The target is a DUF3939 domain-containing protein from Bacillaceae.

Target sequence: MFFRKARKENKKKEEEEEEVVKEIEATIEEVRTAVNEFALNLDNGISLRSIVLDTHEIDFELLHSYLGGKPNKPFYMSKETFEVFEDPDYPKHIDHCQIACDQYFLETGEEPIVQGDKTRTISYFKLKNYLVKNPPFELFLDPNDRMVTHRKKSN

Starting nanobody, numbered sequentially like the target: QVQLVESGGGLVQAGDSLRLACAASGISISNAAMGWFRQAPGKEREYIARIRPVGGITYYADSVKGRYTISRDNAKNTAYLQMNSLKPEDTANYYCAAVLGYYRTDDESDYQYWGQGTQVTVSS

All structures and binding effects described here come from computed models of the complex, not from measurements.

## Variant 1: G26K

G26K puts a long, positive side chain on Gly26 in the binder's CDR1, which only grazes the target's Leu40. The edit is predicted to be beneficial, and this variant becomes the parent. Lys26 makes the same marginal contact, so the contacts do not explain the gain.

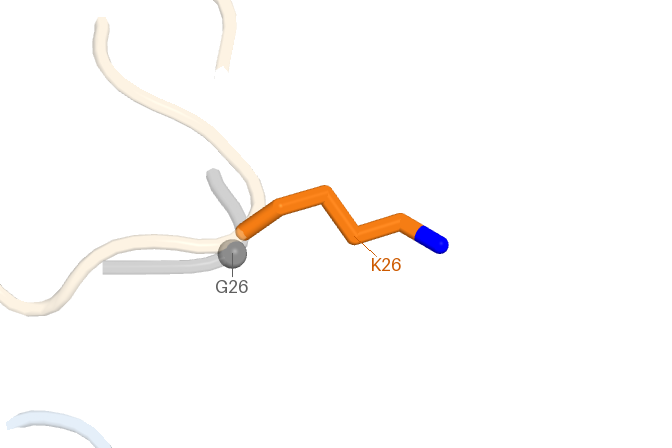
G26K, with no target residue near enough to draw; close-ups show old side chains in gray, new ones in orange and target residues in blue. The close-ups each come from a single predicted structure, whose polar contacts are dashed; only those that persist from model to model count as bonds in the text.

## Variant 2: Y59F

Y59F removes the hydroxyl from Tyr59, a CDR2 residue resting against the target's Asn144. The modelled interface deteriorates sharply, so the parent stays. No reliable binding pose emerges. Since the ring is retained, the hydroxyl probably matters beside this polar target loop.

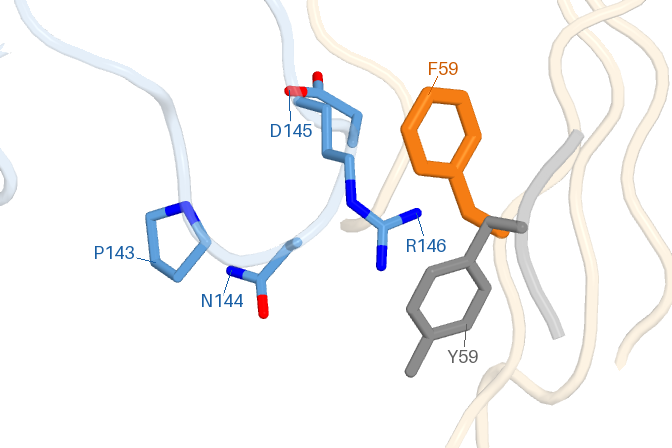
Y59F beside target residues Pro143, Asn144, Asp145 and Arg146.

## Variant 3: S28N and Y59R

S28N enlarges CDR1's Ser28, which skims the target loop from Leu42 to Gly45, while Y59R replaces the ring lying on target Asn144. The pair is predicted to be highly damaging and is dropped. The binder cannot be placed with confidence. Losing Tyr59 again is a plausible cause, but the two edits cannot be separated.

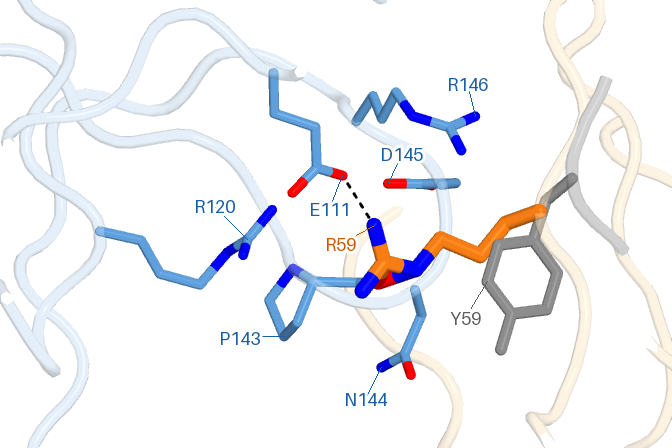
Y59R with target residues Glu111, Arg120 and Pro143 to Arg146.

## Variant 4: R50Y

Arg50 in CDR2 lies against the target's Asp145, and R50Y makes it a neutral aromatic. The modelled interaction gets weaker, and the parent keeps its arginine. The pose becomes uncertain, perhaps because the acidic aspartate loses a positive neighbour.

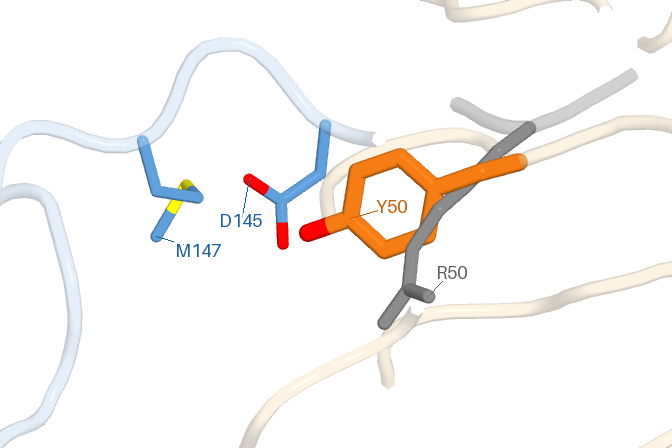
R50Y near target Asp145 and Met147.

## Variant 5: R52Q

R52Q changes a well-connected CDR2 residue. Arg52 forms a salt bridge with the target's Asp102, hydrogen bonds to its Gln98 and Arg146 backbone, and leans on its Met147. The edit is predicted to destabilize the complex severely and is discarded. No convincing pose remains. Glutamine can hydrogen bond, but it likely lacks the charge and reach to hold this network together.

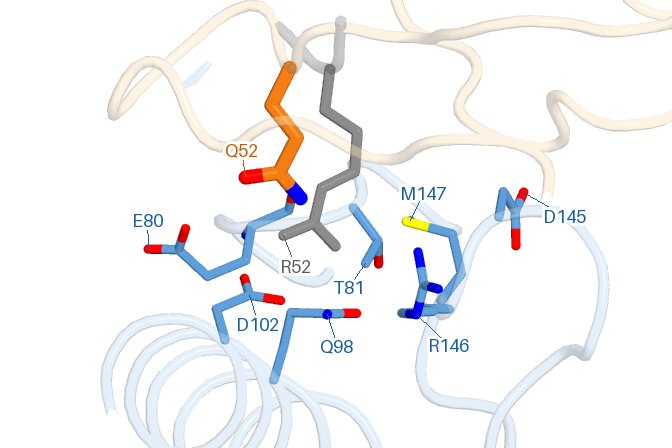
R52Q among target residues including Gln98, Asp102, Arg146 and Met147.

## Variant 6: L100R and Y102F

Both edits fall in CDR3. L100R puts a charge where Leu100 meets the target's Ala39 and Leu40, and Y102F takes the hydroxyl off Tyr102, which lies along target Phe82 and Glu83. Together they are predicted to be strongly deleterious, and neither is kept. The model gives no dependable arrangement. Arginine may suit the nonpolar patch poorly, though either edit could be responsible.

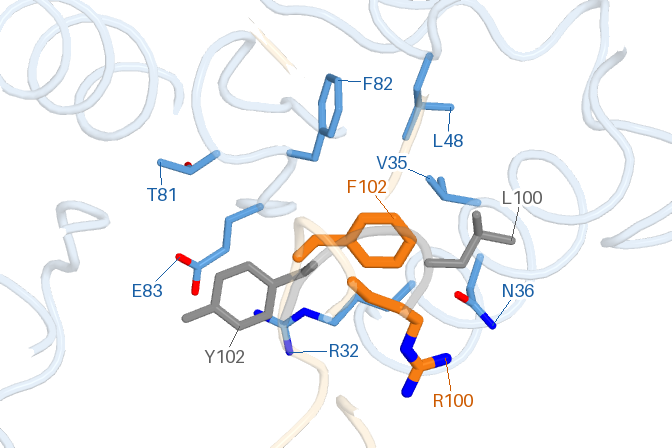
L100R and Y102F with target residues including Asn36, Leu48, Phe82 and Glu83.

## Variant 7: R50Y and R104D

R50Y again replaces the arginine next to target Asp145, while R104D reverses the charge of CDR3's Arg104, which sits near the like-charged target Arg151. The modelled interaction gets much weaker, leaving the parent in place. The pose is unresolved. R50Y alone costs less, so R104D seems to add harm, possibly because the target's acidic Asp142 and Asp145 are also nearby.

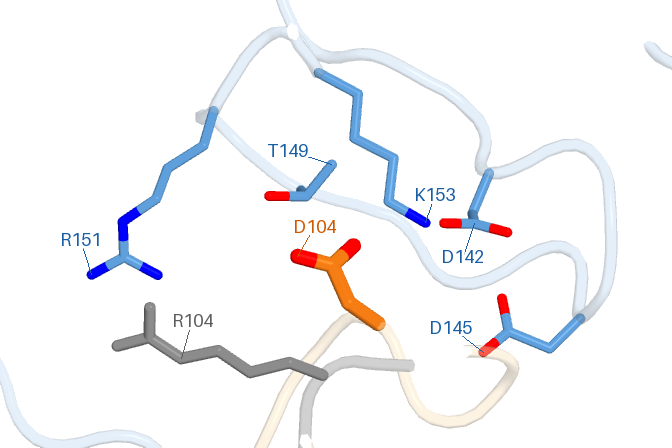
R104D near target Asp142, Asp145, Arg151 and Lys153.

## Variant 8: Y59S and Y103G

Y59S shrinks the binder's tyrosine on target Asn144, and Y103G removes the CDR3 ring that touches target Met147. The modelled interface deteriorates badly, and the variant is set aside. It has no trustworthy pose. Serine's hydroxyl probably cannot reach as far as tyrosine's, and glycine may loosen CDR3, but their shares are unknown.

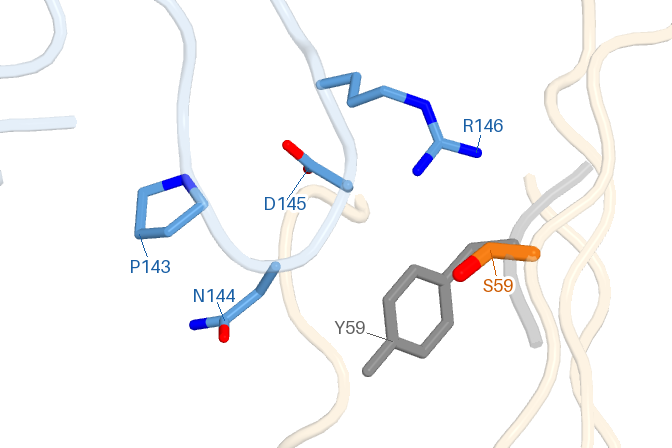
Y59S beside the target stretch from Pro143 to Arg146.

## Variant 9: S28T and Y103Q

S28T adds a methyl group to the binder's serine at the edge of the target's Leu42 to Gly45 loop. Y103Q swaps the ring on target Met147 for an amide. This combination is predicted to be very damaging, so the parent is unchanged. Docking is again uncertain. Glutamine may be a poorer partner for methionine, although this variant cannot isolate that effect.

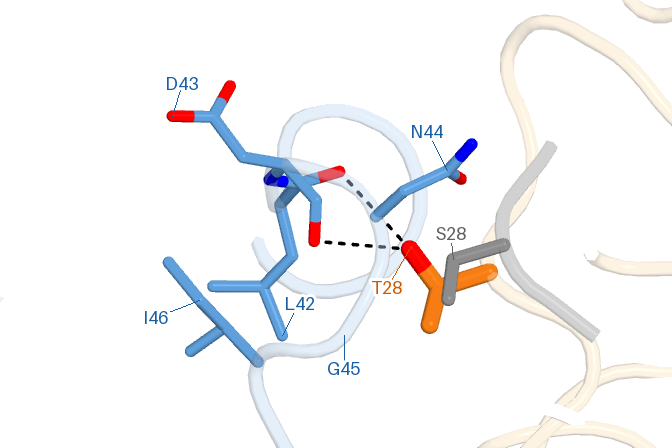
S28T alongside target residues Leu42 to Ile46.

## Variant 10: Y113W

Y113W enlarges CDR3's Tyr113, which has only a glancing contact with the target's Leu40. The edit is predicted to destabilize the complex greatly and is not carried forward. No clear binding mode survives. So light a contact hardly explains the loss, but the bulkier ring might disturb the shape of CDR3.

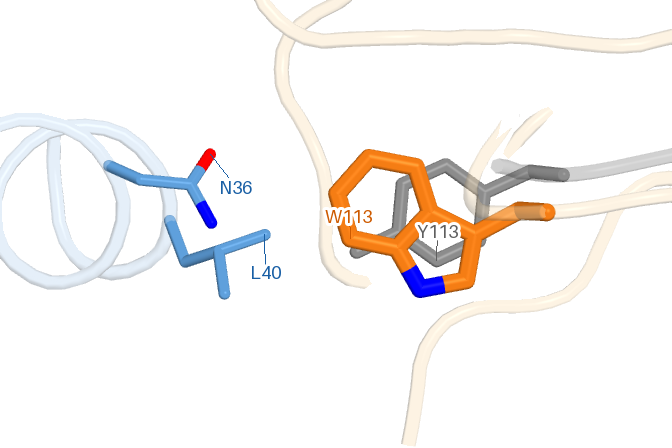
Y113W near target Asn36 and Leu40.

## Variant 11: R52E and Y103F

R52E reverses the charge of the binder's arginine that pairs with target Asp102, and Y103F removes the hydroxyl from the ring on target Met147. The modelled interaction becomes far weaker, and both edits are dropped. The binder finds no settled position. Repulsion from Asp102 would fit the earlier result with glutamine, while the effect of Y103F is unknown.

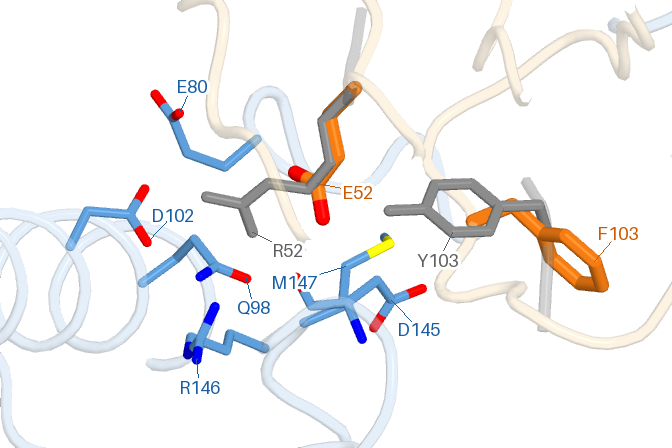
R52E and Y103F laid onto the parent's pose, with target residues including Gln98, Asp102, Arg146 and Met147.

## Variant 12: I57P

I57P replaces CDR2's Ile57, which nestles against the target's Asp102 and Leu106. It is predicted to be strongly deleterious, and the parent stands. The predicted pose is unreliable. Proline's rigid backbone may distort the loop just where the binder's Thr58 makes a backbone hydrogen bond to target Arg146.

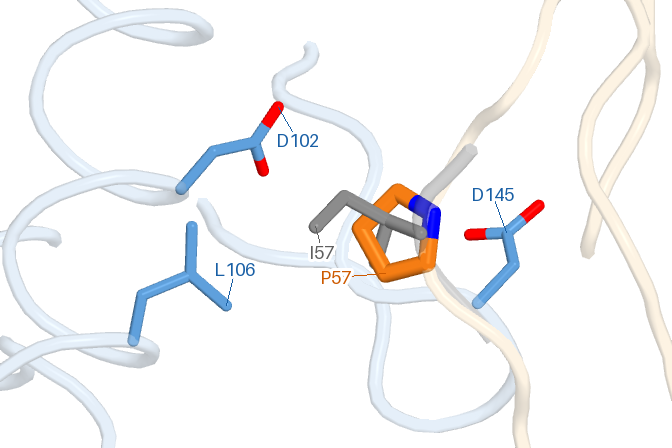
I57P with target Asp102, Leu106 and Asp145.

## Variant 13: S28T

S28T now appears alone, at the binder's serine that brushes target residues Leu42 to Gly45. The modelled interface deteriorates, so serine stays. Thr28 does gain hydrogen bonds to the target's Asn44 and Leu42 backbone, which shows that new bonds need not improve a design. The contacts leave this loss unexplained. It is milder than in variant 9, suggesting that Y103Q added harm there.

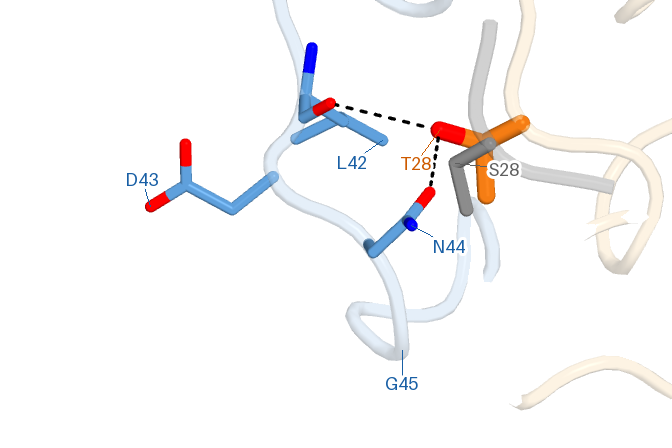
S28T with target Leu42, Asp43, Asn44 and Gly45.

## Variant 14: I27H

I27H puts a polar ring at CDR1's Ile27, which rests on the target's Leu40. The edit is predicted to be highly advantageous, and the variant becomes the new parent. His27 keeps the Leu40 contact and adds a hydrogen bond to target Asn41, probably suiting a spot that is part nonpolar and part polar.

The rest of the binder shifts too. Its Ser28 gains a backbone-to-backbone hydrogen bond with target Leu40, its Asn31 reaches target Phe82, and its Tyr59 bonds to the backbone of target Asp145. Meanwhile, the binder's Ile57, Leu100 and Tyr103 lose touch with target Leu106, Ala39 and Met147, respectively.

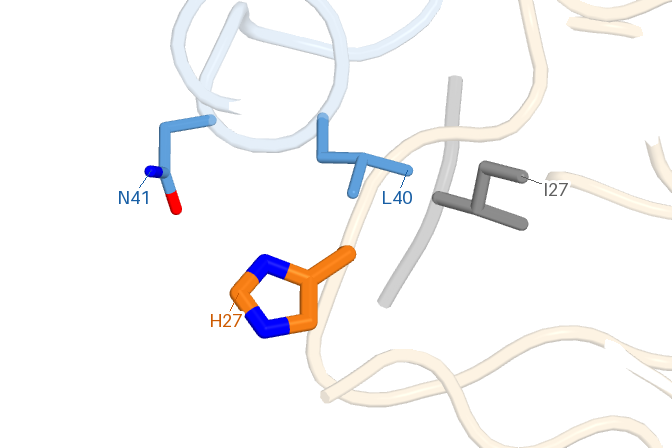
I27H with target Leu40 and Asn41.

## Variant 15: H27I and S30G

H27I restores isoleucine where the binder's histidine engages target Leu40 and Asn41. S30G trims CDR1's Ser30, which hydrogen bonds to the backbone of target Gly45. The pair is predicted to be very damaging and is discarded.

Ile27 still touches target Leu40 but cannot bond to Asn41, and Gly30 has no lasting contact. The binder also loses its new Ser28 backbone bond and its Asn31 contact with target Phe82, though its Val54 and Leu100 pick up target Arg49 and Ala39. Undoing the histidine could explain much of the loss, leaving the role of S30G unclear.

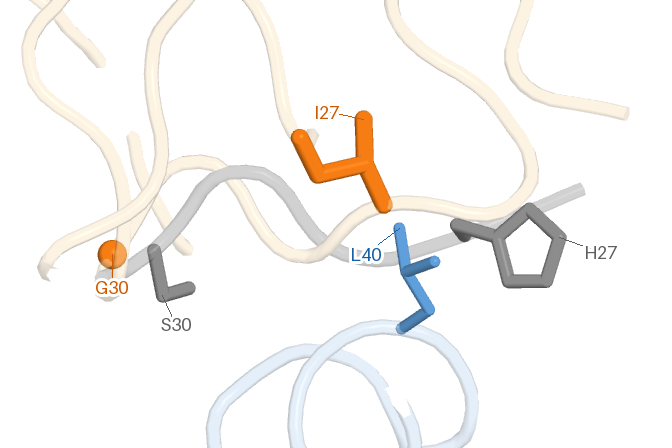
H27I and S30G near target Leu40, with the parent laid onto the new pose.

## Variant 16: L100H

L100H introduces a polar ring at CDR3's Leu100, which now sits against the target's Asn36 and Leu40. The modelled interaction gets much weaker, so leucine is retained. His100 keeps only the Leu40 contact, and the binder's His27 and Tyr59 lose their hydrogen bonds to target Asn41 and Asp145. Leucine's nonpolar shape probably seats the binder better on this helix.

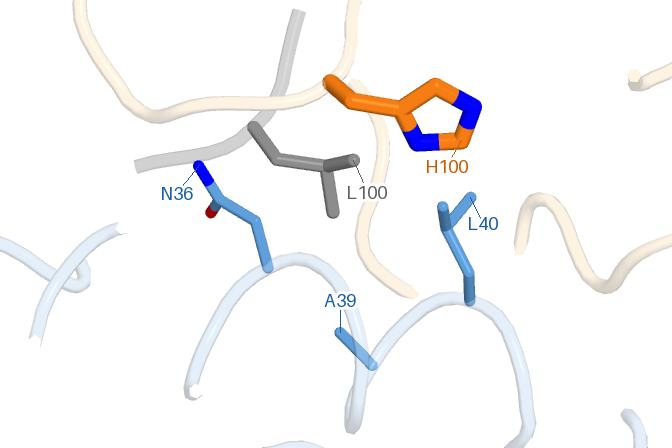
L100H with target Asn36, Ala39 and Leu40.

## Variant 17: N31D and L100V

N31D makes CDR1's Asn31 acidic. That residue hydrogen bonds to the backbone of target Ile46 and Leu48 and touches target Ser47, Leu48 and Phe82. L100V shortens the binder's leucine on target Asn36 and Leu40. The variant is predicted to destabilize the complex severely and is dropped. No credible pose results. Aspartate lacks asparagine's hydrogen bond donor and valine has less reach, so either could be at fault.

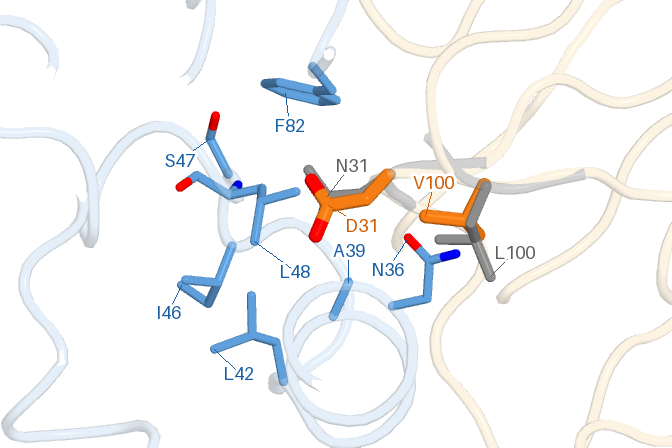
N31D and L100V laid onto the parent's pose, with target residues including Asn36, Ile46, Leu48 and Phe82.

## Variant 18: I57G and T105Q

I57G removes a CDR2 side chain that now only skims target Asp102, Asp145 and Arg146. T105Q lengthens CDR3's Thr105, which lightly touches target Asp142, Asn144 and Asp145. The modelled interface improves, and both edits are kept. Neither new residue makes a persistent target contact, and the binder's Tyr59 lets go of the target's Arg146 and Asp145 backbone. The contacts do not explain the gain, and neither edit can be credited alone.

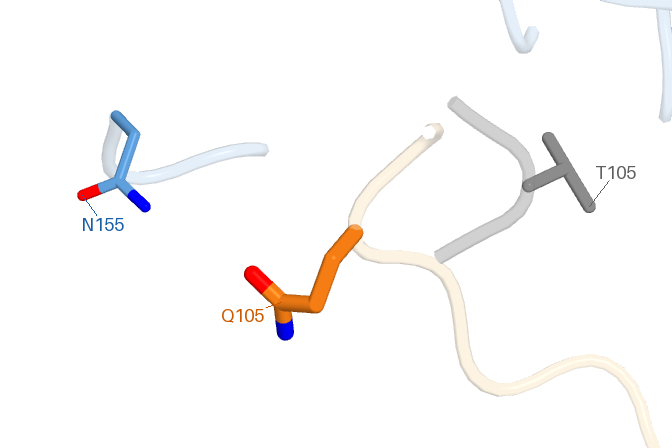
T105Q with target Asn155, and the parent laid onto the new pose.

## What this target wants

Variant 18 is the best design overall. It carries G26K, I27H, I57G and T105Q, and its confidently modelled interface is predicted to be much stronger than the starting one.

Final sequence: QVQLVESGGGLVQAGDSLRLACAASKHSISNAAMGWFRQAPGKEREYIARIRPVGGGTYYADSVKGRYTISRDNAKNTAYLQMNSLKPEDTANYYCAAVLGYYRQDDESDYQYWGQGTQVTVSS

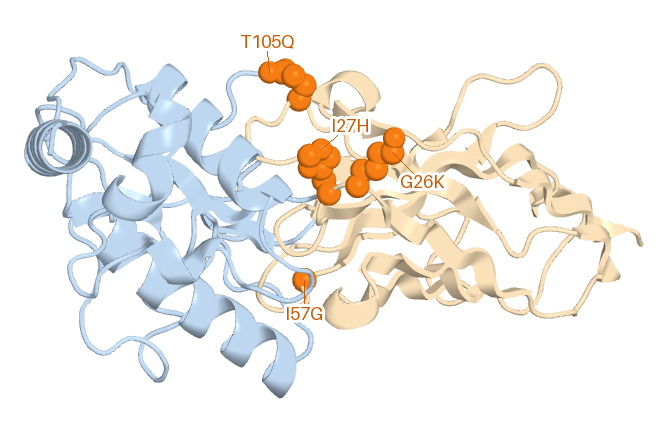
The final complex, with the target in pale blue, the binder in pale orange and the side chains that differ from the start as orange spheres.

In CDR1, the predictions favor side chains that can both fit closely and hydrogen bond. Histidine at position 27 engages target Leu40 and Asn41, and serine is preferred to threonine at 28. Ser30 and Asn31 hold the target backbone between Gly45 and Leu48, though neither was edited alone.

In CDR2, they favor arginines at 50 and 52, which form salt bridges with target Asp145 and Asp102, and tyrosine at 59 against target Asn144. The binder's Pro53 and Val54, never edited, cover target Phe82. In CDR3, leucine is favored at 100 against target Asn36 and Leu40. In the final model, the binder's Tyr102 meets target Met147 and its Asp106 pairs with target Lys153.

The predictions argue against removing either CDR2 arginine, replacing Tyr59 even with phenylalanine, or placing proline at 57, histidine at 100 or tryptophan at 113. The favored edits all fall at lightly engaged binder positions and leave the charged anchors intact.